# Reading a minibinder's interface with Thiamine S protein

The starting design is a 92-residue minibinder that lays its second and third helices, followed by a loop-like tail, against Thiamine S protein from Acidobacteriota. Every structure and binding effect here is computed, not measured.

Target: MSVKVVLPTALARHTEGQKAFDSEAKDLPALIAEFDTKFPALAQNVKDENGKLRRFINVYINDEDIRFLGGDAHQFEDGDEVMLIPSIAGGSF

Starting binder: MTDKEKFREIERLVEEIIEAMEKAESKREIMRLFMKGLNAVLEAKHETTNPKYRRAYSALRNRLHKRYNRAWEDFERRARARGEDPFANDFQ

A model of the two together, with the target as the first chain:
Amino acid sequence: MSVKVVLPTALARHTEGQKAFDSEAKDLPALIAEFDTKFPALAQNVKDENGKLRRFINVYINDEDIRFLGGDAHQFEDGDEVMLIPSIAGGSF
Amino acid sequence: MTDKEKFREIERLVEEIIEAMEKAESKREIMRLFMKGLNAVLEAKHETTNPKYRRAYSALRNRLHKRYNRAWEDFERRARARGEDPFANDFQ
């Protein structure tokens, strides 16, 4: 099972310039845990004190906001595209 | 509004946003513009059931994201050329 993780340039400096990479994580908590070992600088910049993604990081699974899919409980499917996007105001007008 | 008319409306908005991002004077403005475009494209994608248009919106989102990265990188390049810290205010 493999998903494609997509990052904007703003985050990719913490992944050695990689704007996209494959992951075998099955859900968001597993993906965040993978950052601890693979990309420690990314982990430091996107995680809060409780080990969760900071509130200003939006996560989209195939263009659907993960919060509408069940958040941490959502199970990825093979071939999913997981996009992490930092936001100032959560995308409001 | 038909799918075709809505798509043209969103496509025009995205083109305007891309031009604005290229001229933006701060990373905060680039991020604001990108989020405006992303939200508009994804809302339109979720409002249609036509798979042709859902794929077209995904392609438009990909183009917007690529141009966001370009605008971000260009901004950093200009800051470095001026002797400024290109990474200042990344998420502020």

Helix 2 covers the target's Y60, M83 and I85 through I88. Helix 3 runs from the target's acidic D63 and E81 to its P8 and T9, and the tail reaches target R13. All mutations are in the binder, each mutant being built on and compared with the running best.

## The tail and helix 2

Q: With D90W in the tail, would the binder be expected to hold the target more firmly?

A: No, far less firmly. D90 forms a salt bridge with target R13, which tryptophan cannot supply. The mutant has no reliable placement, suggesting that this charge pair helps anchor the tail.

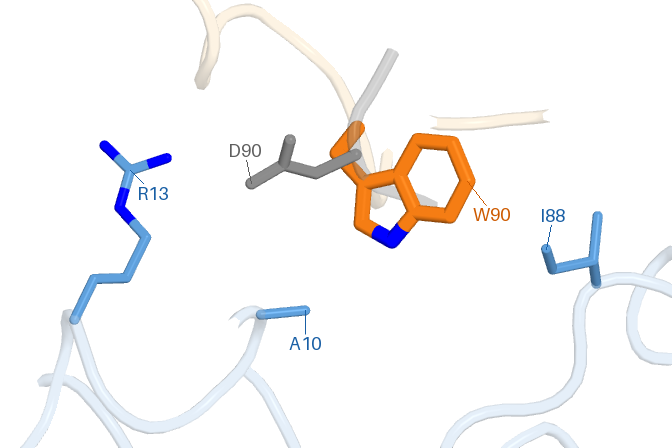
D90W near target A10, R13 and I88, with the old side chain gray, the new one orange and target residues blue. Dashes in these pictures mark polar contacts in a single prediction; the description keeps to bonds found in a majority of the models.

Q: True or false: N39S/F91W is predicted to favor binding.

A: False; it disfavors binding. In helix 2, serine gives up a faint touch on target Y60. In the tail, tryptophan covers target A10, L11 and P86 as phenylalanine does. Binder H46 also loses its hydrogen bond to target E64, but neither mutation can be singled out.

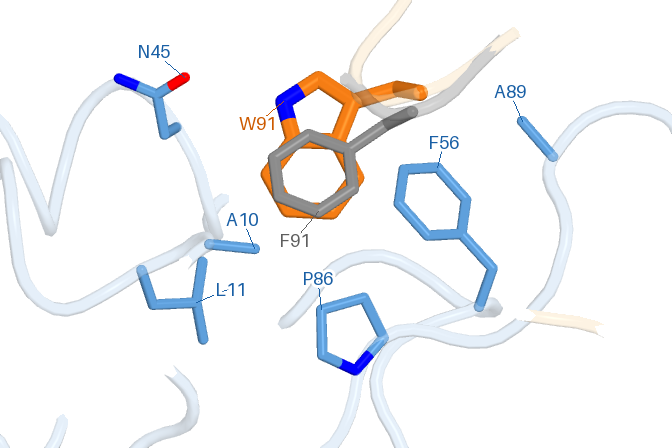
F91W among target A10, L11, F56 and P86.

Q: Quick check on M31L/D90E: predicted gain, loss or wash?

A: A large loss. Glutamate keeps the bridge to target R13. In helix 2, leucine retains target S87 and I88 but misses P86, and binder L38 leaves target M83. Thinner packing may be responsible, though the longer acid could contribute.

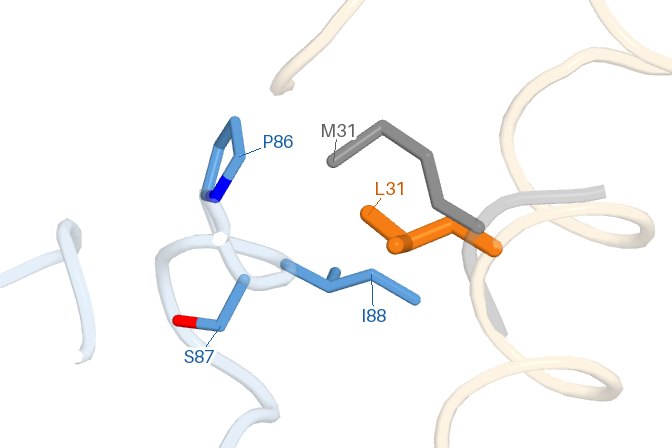
M31L beside target P86, S87 and I88.

## Helix 3 and its surroundings

Q: Which is predicted to bind more tightly, R61K or the running best?

A: R61K, which becomes the running best. From helix 3, lysine bridges target D63 and E81 and rests on M83, just as arginine does. A positive charge suits these acids, but the contacts do not explain lysine's advantage.

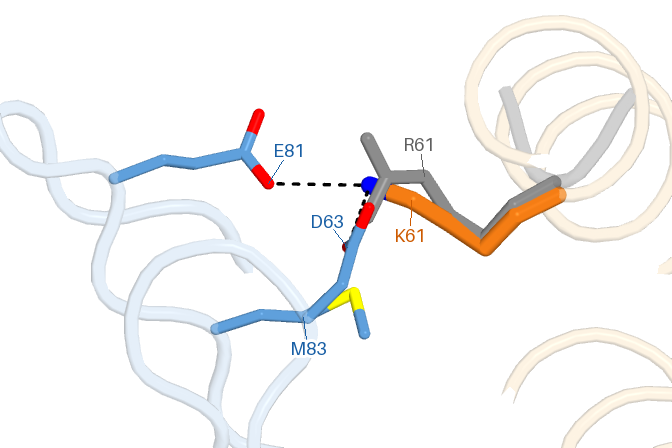
R61K with target D63, E81 and M83.

Q: Would L42M/N69L give a firmer modelled grip?

A: No, a much weaker one, with no dependable binding position. L42 in helix 2 sits against target Y60 and D63, while N69 in helix 3 hydrogen-bonds to target T9, including its backbone. Leucine's side chain cannot make those bonds, a plausible but unisolated cause.

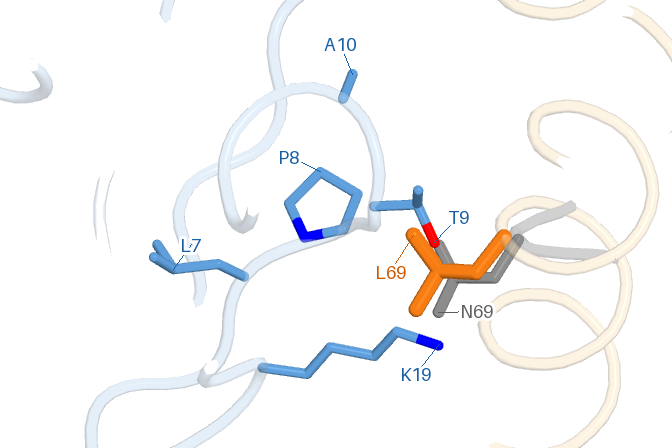
N69L near target P8, T9 and K19, with the mutant laid onto the earlier design's pose.

Q: True or false: K45A/E73G/F91L should favor binding in the prediction.

A: False; it strongly disfavors binding and leaves the placement uncertain. Three attachments change together: helix 2's K45 bridges target D63, helix 3's E73 bonds to target T9 and K19, and the tail's F91 covers a nonpolar patch. Their separate costs are unknown.

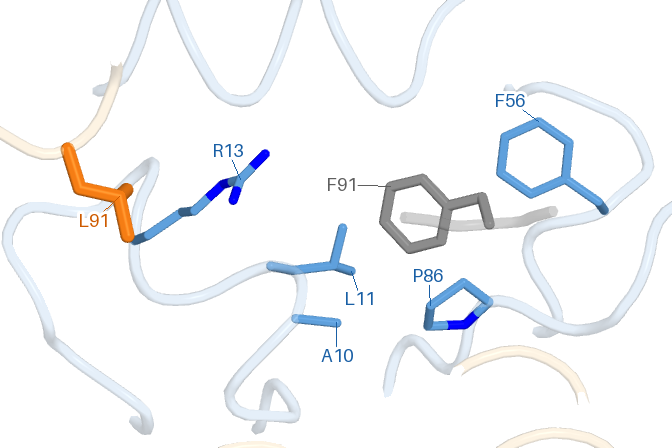
F91L near target A10, L11, F56 and P86, with the mutant laid onto the earlier design's pose.

Q: Is L42D/K61D/E73N a computed gain, loss or wash?

A: A large loss, and the binder sits differently. D42 leaves target Y60 and D63 for T9, A10 and a bridge to R13. D61 only grazes target A89 and G90, and N73 finds no lasting partner. Two new acids facing target D63 plausibly make the original arrangement unfavorable.

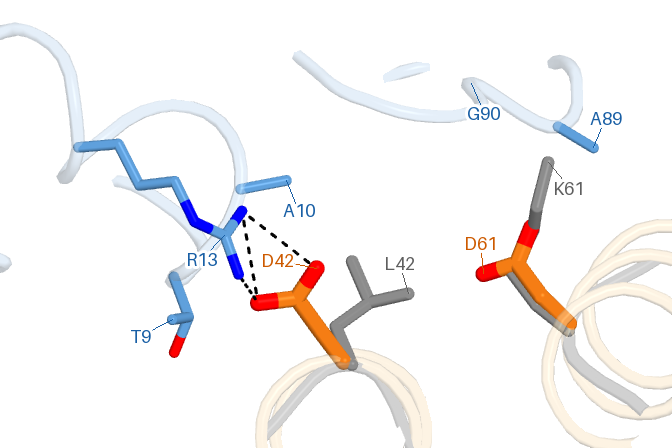
L42D and K61D with target T9, A10, R13, A89 and G90, the old binder laid onto the new pose.

Q: Compare E9A with the running best: which has the tighter predicted binding?

A: Neither; they look equivalent, and E9 stays. This helix 1 position has no persistent target contact with either side chain. Binder F91 loses its contact with target F56, at no evident cost.

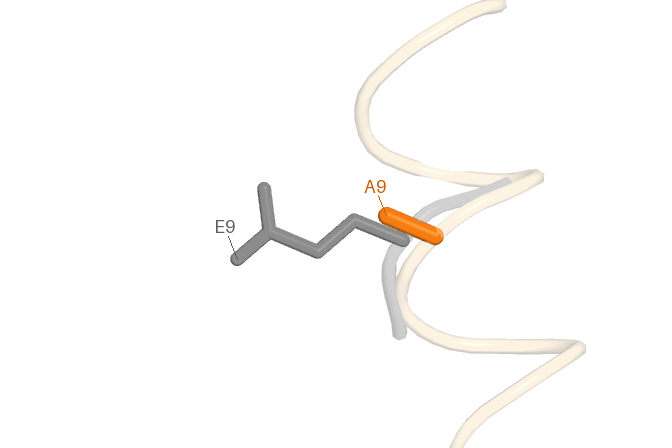
E9A, with no target residue close enough to be drawn.

Q: Would E73Y/D90N be expected to hold on more firmly?

A: No, far less firmly, and no convincing complex emerges. Both replacements are neutral, so the salt bridges to target K19 and R13 become impossible, which probably matters.

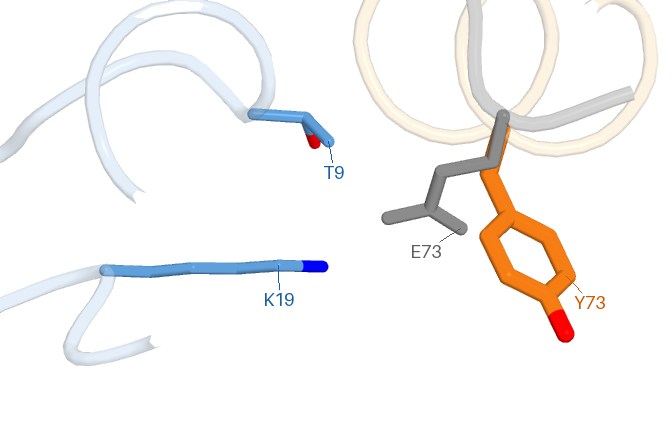
E73Y near target T9 and K19.

## The acidic patch and the rim

Q: True or false: H46R/S58T improves predicted binding.

A: True, and both mutations join the running best. In helix 2, arginine turns histidine's hydrogen bond with target E64 into a salt bridge and reaches target F68. In helix 3, threonine keeps serine's hydrogen bond to target D63. Arginine's charge and length offer a likely explanation, although threonine may share the credit.

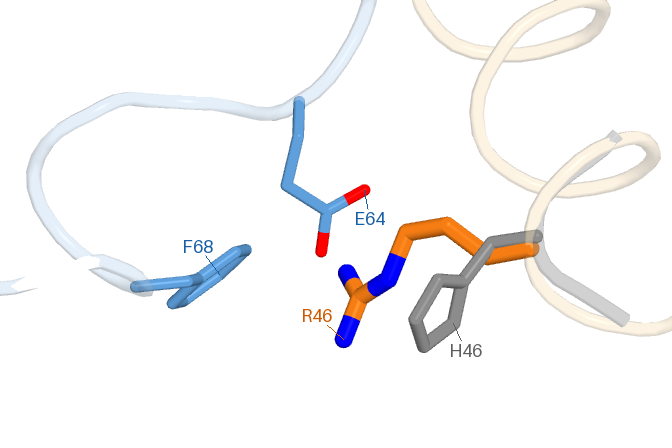
H46R with target E64 and F68.

Q: What is the forecast for F87Y/N89G in the tail: gain, loss or wash?

A: A wash, so neither is kept. Either ring lies against target R13, and position 89 stays free of the target. Binder L38 gains target I85, and binder K27 no longer sits near the like-charged target R13, without evident benefit.

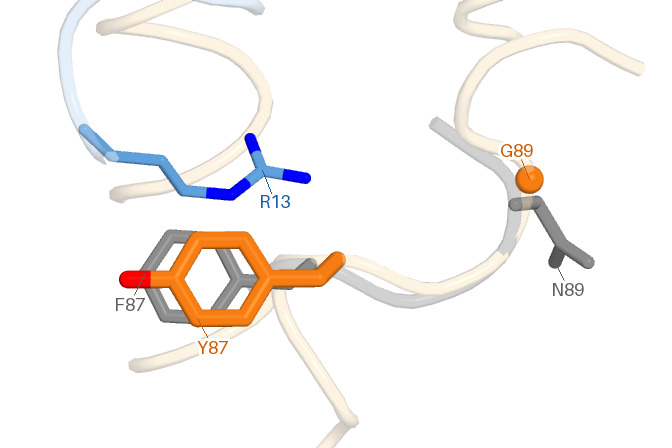
F87Y and N89G, with target R13.

Q: Between R32Q/R46I/N62S and the running best, which is modelled as tighter?

A: The running best, by far; the mutant cannot be placed with confidence. R32 in helix 2 and N62 in helix 3 only brush target I88 and E81, respectively. That makes the loss of R46's bridge to target E64 the leading suspect.

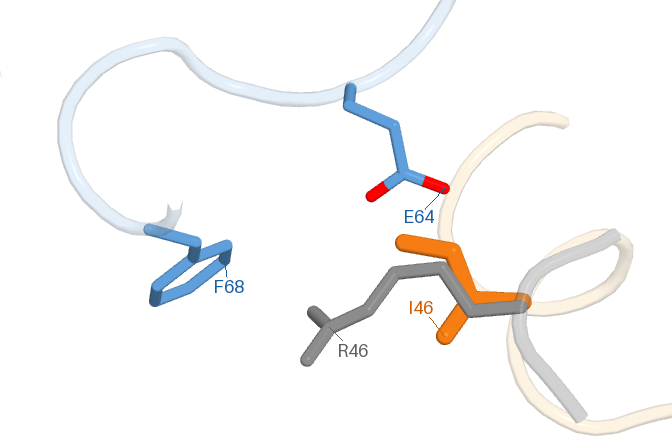
R46I near target E64 and F68.

Q: Would L38F/Y68F/E73G strengthen the predicted hold?

A: No, it weakens it greatly. F38 in helix 2 adds target I85 to Y60 and M83, but F68 in helix 3 nearly leaves target P8, and G73 loses target T9 and K19. Binder M31, K45 and K61 also shed packing. An extra nonpolar contact apparently cannot offset all this.

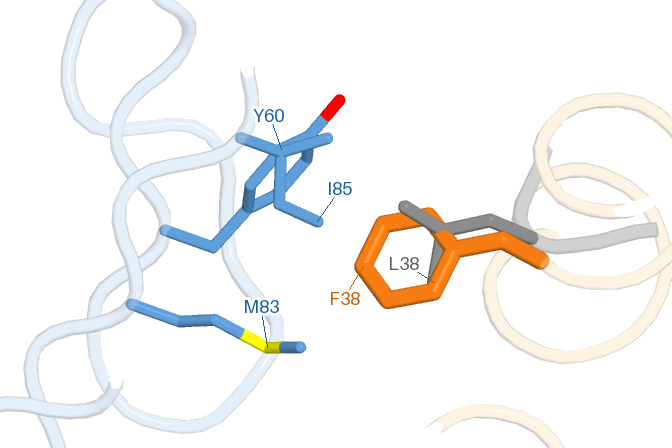
L38F against target Y60, M83 and I85.

Q: True or false: R46H/N69D is computed to favor binding.

A: False; it disfavors binding. D69 keeps the hydrogen bonds to target T9 and adds a bridge to K19. However, H46 has only a hydrogen bond to target E64 and misses F68. Losing arginine may outweigh the new bridge, or aspartate may carry its own cost.

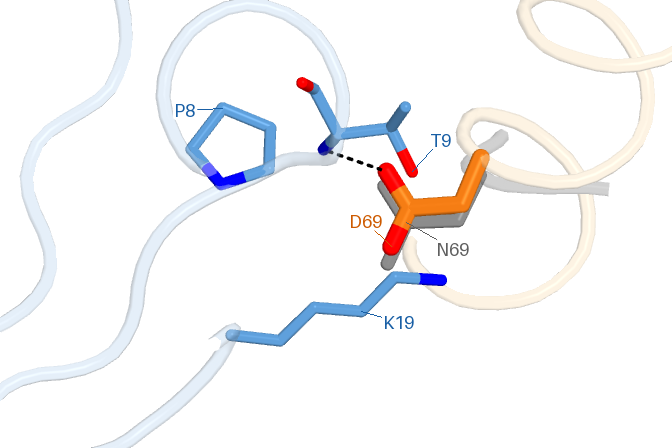
N69D with target P8, T9 and K19.

## Around target Y60, D63 and T9

Q: Quick check on L42V: expected gain, loss or wash?

A: A loss. The smaller valine still meets target Y60 and D63. Binder K45 even gains a hydrogen bond to target N62's backbone, and binder K61 packs against target D63. These contacts leave the decline unexplained.

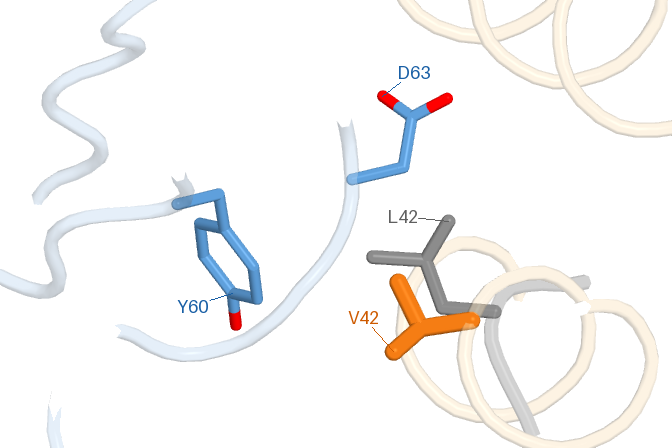
L42V beside target Y60 and D63.

Q: Which is predicted to bind more tightly, L42V/H65L/F87Y or the running best?

A: The mutant, so all three mutations are carried forward. V42 brings the same contacts as it does alone, and Y87 stays on target R13. In helix 3, L65 keeps target P8 but drops histidine's contact with M83. Since L42V alone loses and F87Y belongs to a neutral pair, leucine's fit to this nonpolar surface is a tempting explanation, but the combination may be what counts.

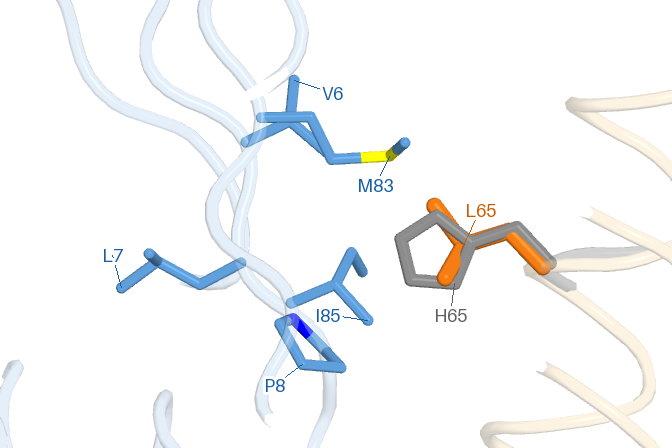
H65L among target V6, P8, M83 and I85.

Q: Would R46L/E73D make the modelled hold firmer?

A: No, far weaker. L46 touches target E64 but loses the salt bridge and target F68. The shorter D73 still bonds to target T9 but no longer bridges K19, and binder N69 loses a hydrogen bond to target T9. Reach seems to matter alongside charge.

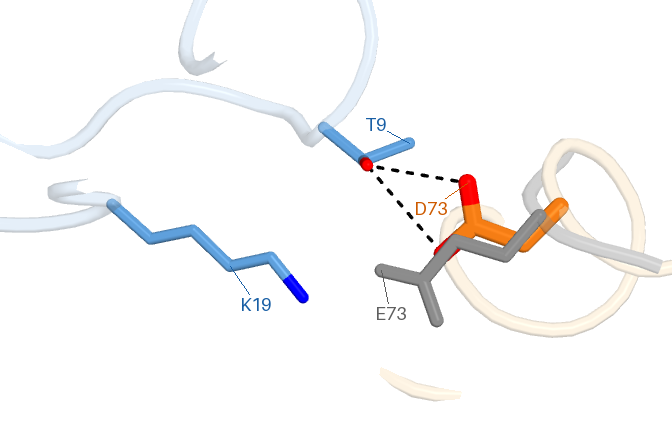
E73D near target T9 and K19.

Q: True or false: K61D would favor predicted binding.

A: False; it strongly disfavors binding, with no trustworthy placement. Lysine bridges target D63 and E81 and packs on M83. Aspartate would put a third acid beside those two, so repulsion is the likely cause.

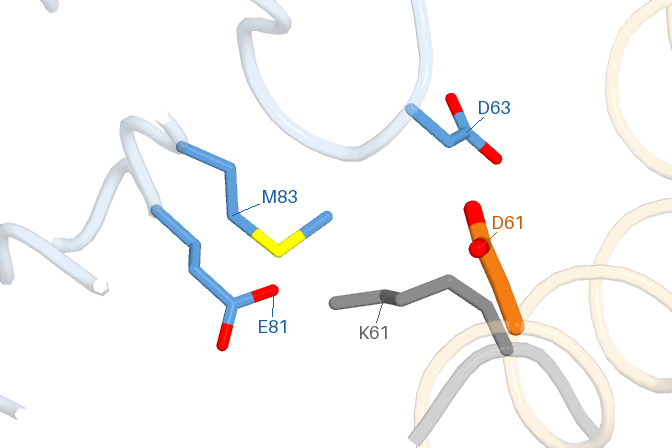
K61D near target D63, E81 and M83.

## What the target wants

The overall best carries L42V/H46R/S58T/R61K/H65L/F87Y. Its interface is confidently modelled, and its predicted binding is far better than the start's.

Final binder: MTDKEKFREIERLVEEIIEAMEKAESKREIMRLFMKGLNAVVEAKRETTNPKYRRAYTALKNRLLKRYNRAWEDFERRARARGEDPYANDFQ

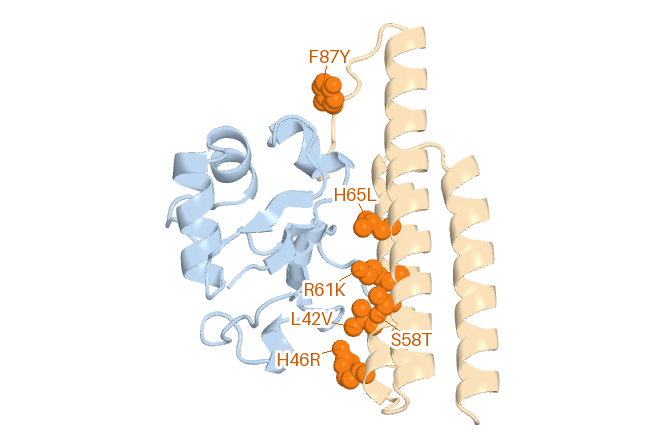
The final complex, with the target pale blue, the binder pale orange and side chains that differ from the start as orange spheres.

The predictions favor positive side chains facing target D63, E64 and E81: binder K45, R46 and especially K61, with T58 adding a hydrogen bond. Near target T9 and K19, they favor binder N69 and the long, acidic E73, although these are only ever changed alongside other positions.

Binder M31, F34 and L38 supply nonpolar packing across target Y60, M83 and I85 through I88, while L65, Y68 and W72 cover target P8 through A10. V42 is favored only together with L65 and Y87, the latter resting on target R13.

The predictions argue against an acid at binder position 61 and against stripping charges from 46 or 73. They also discourage tryptophan at 90, even though D90's salt bridge is absent from the final interface.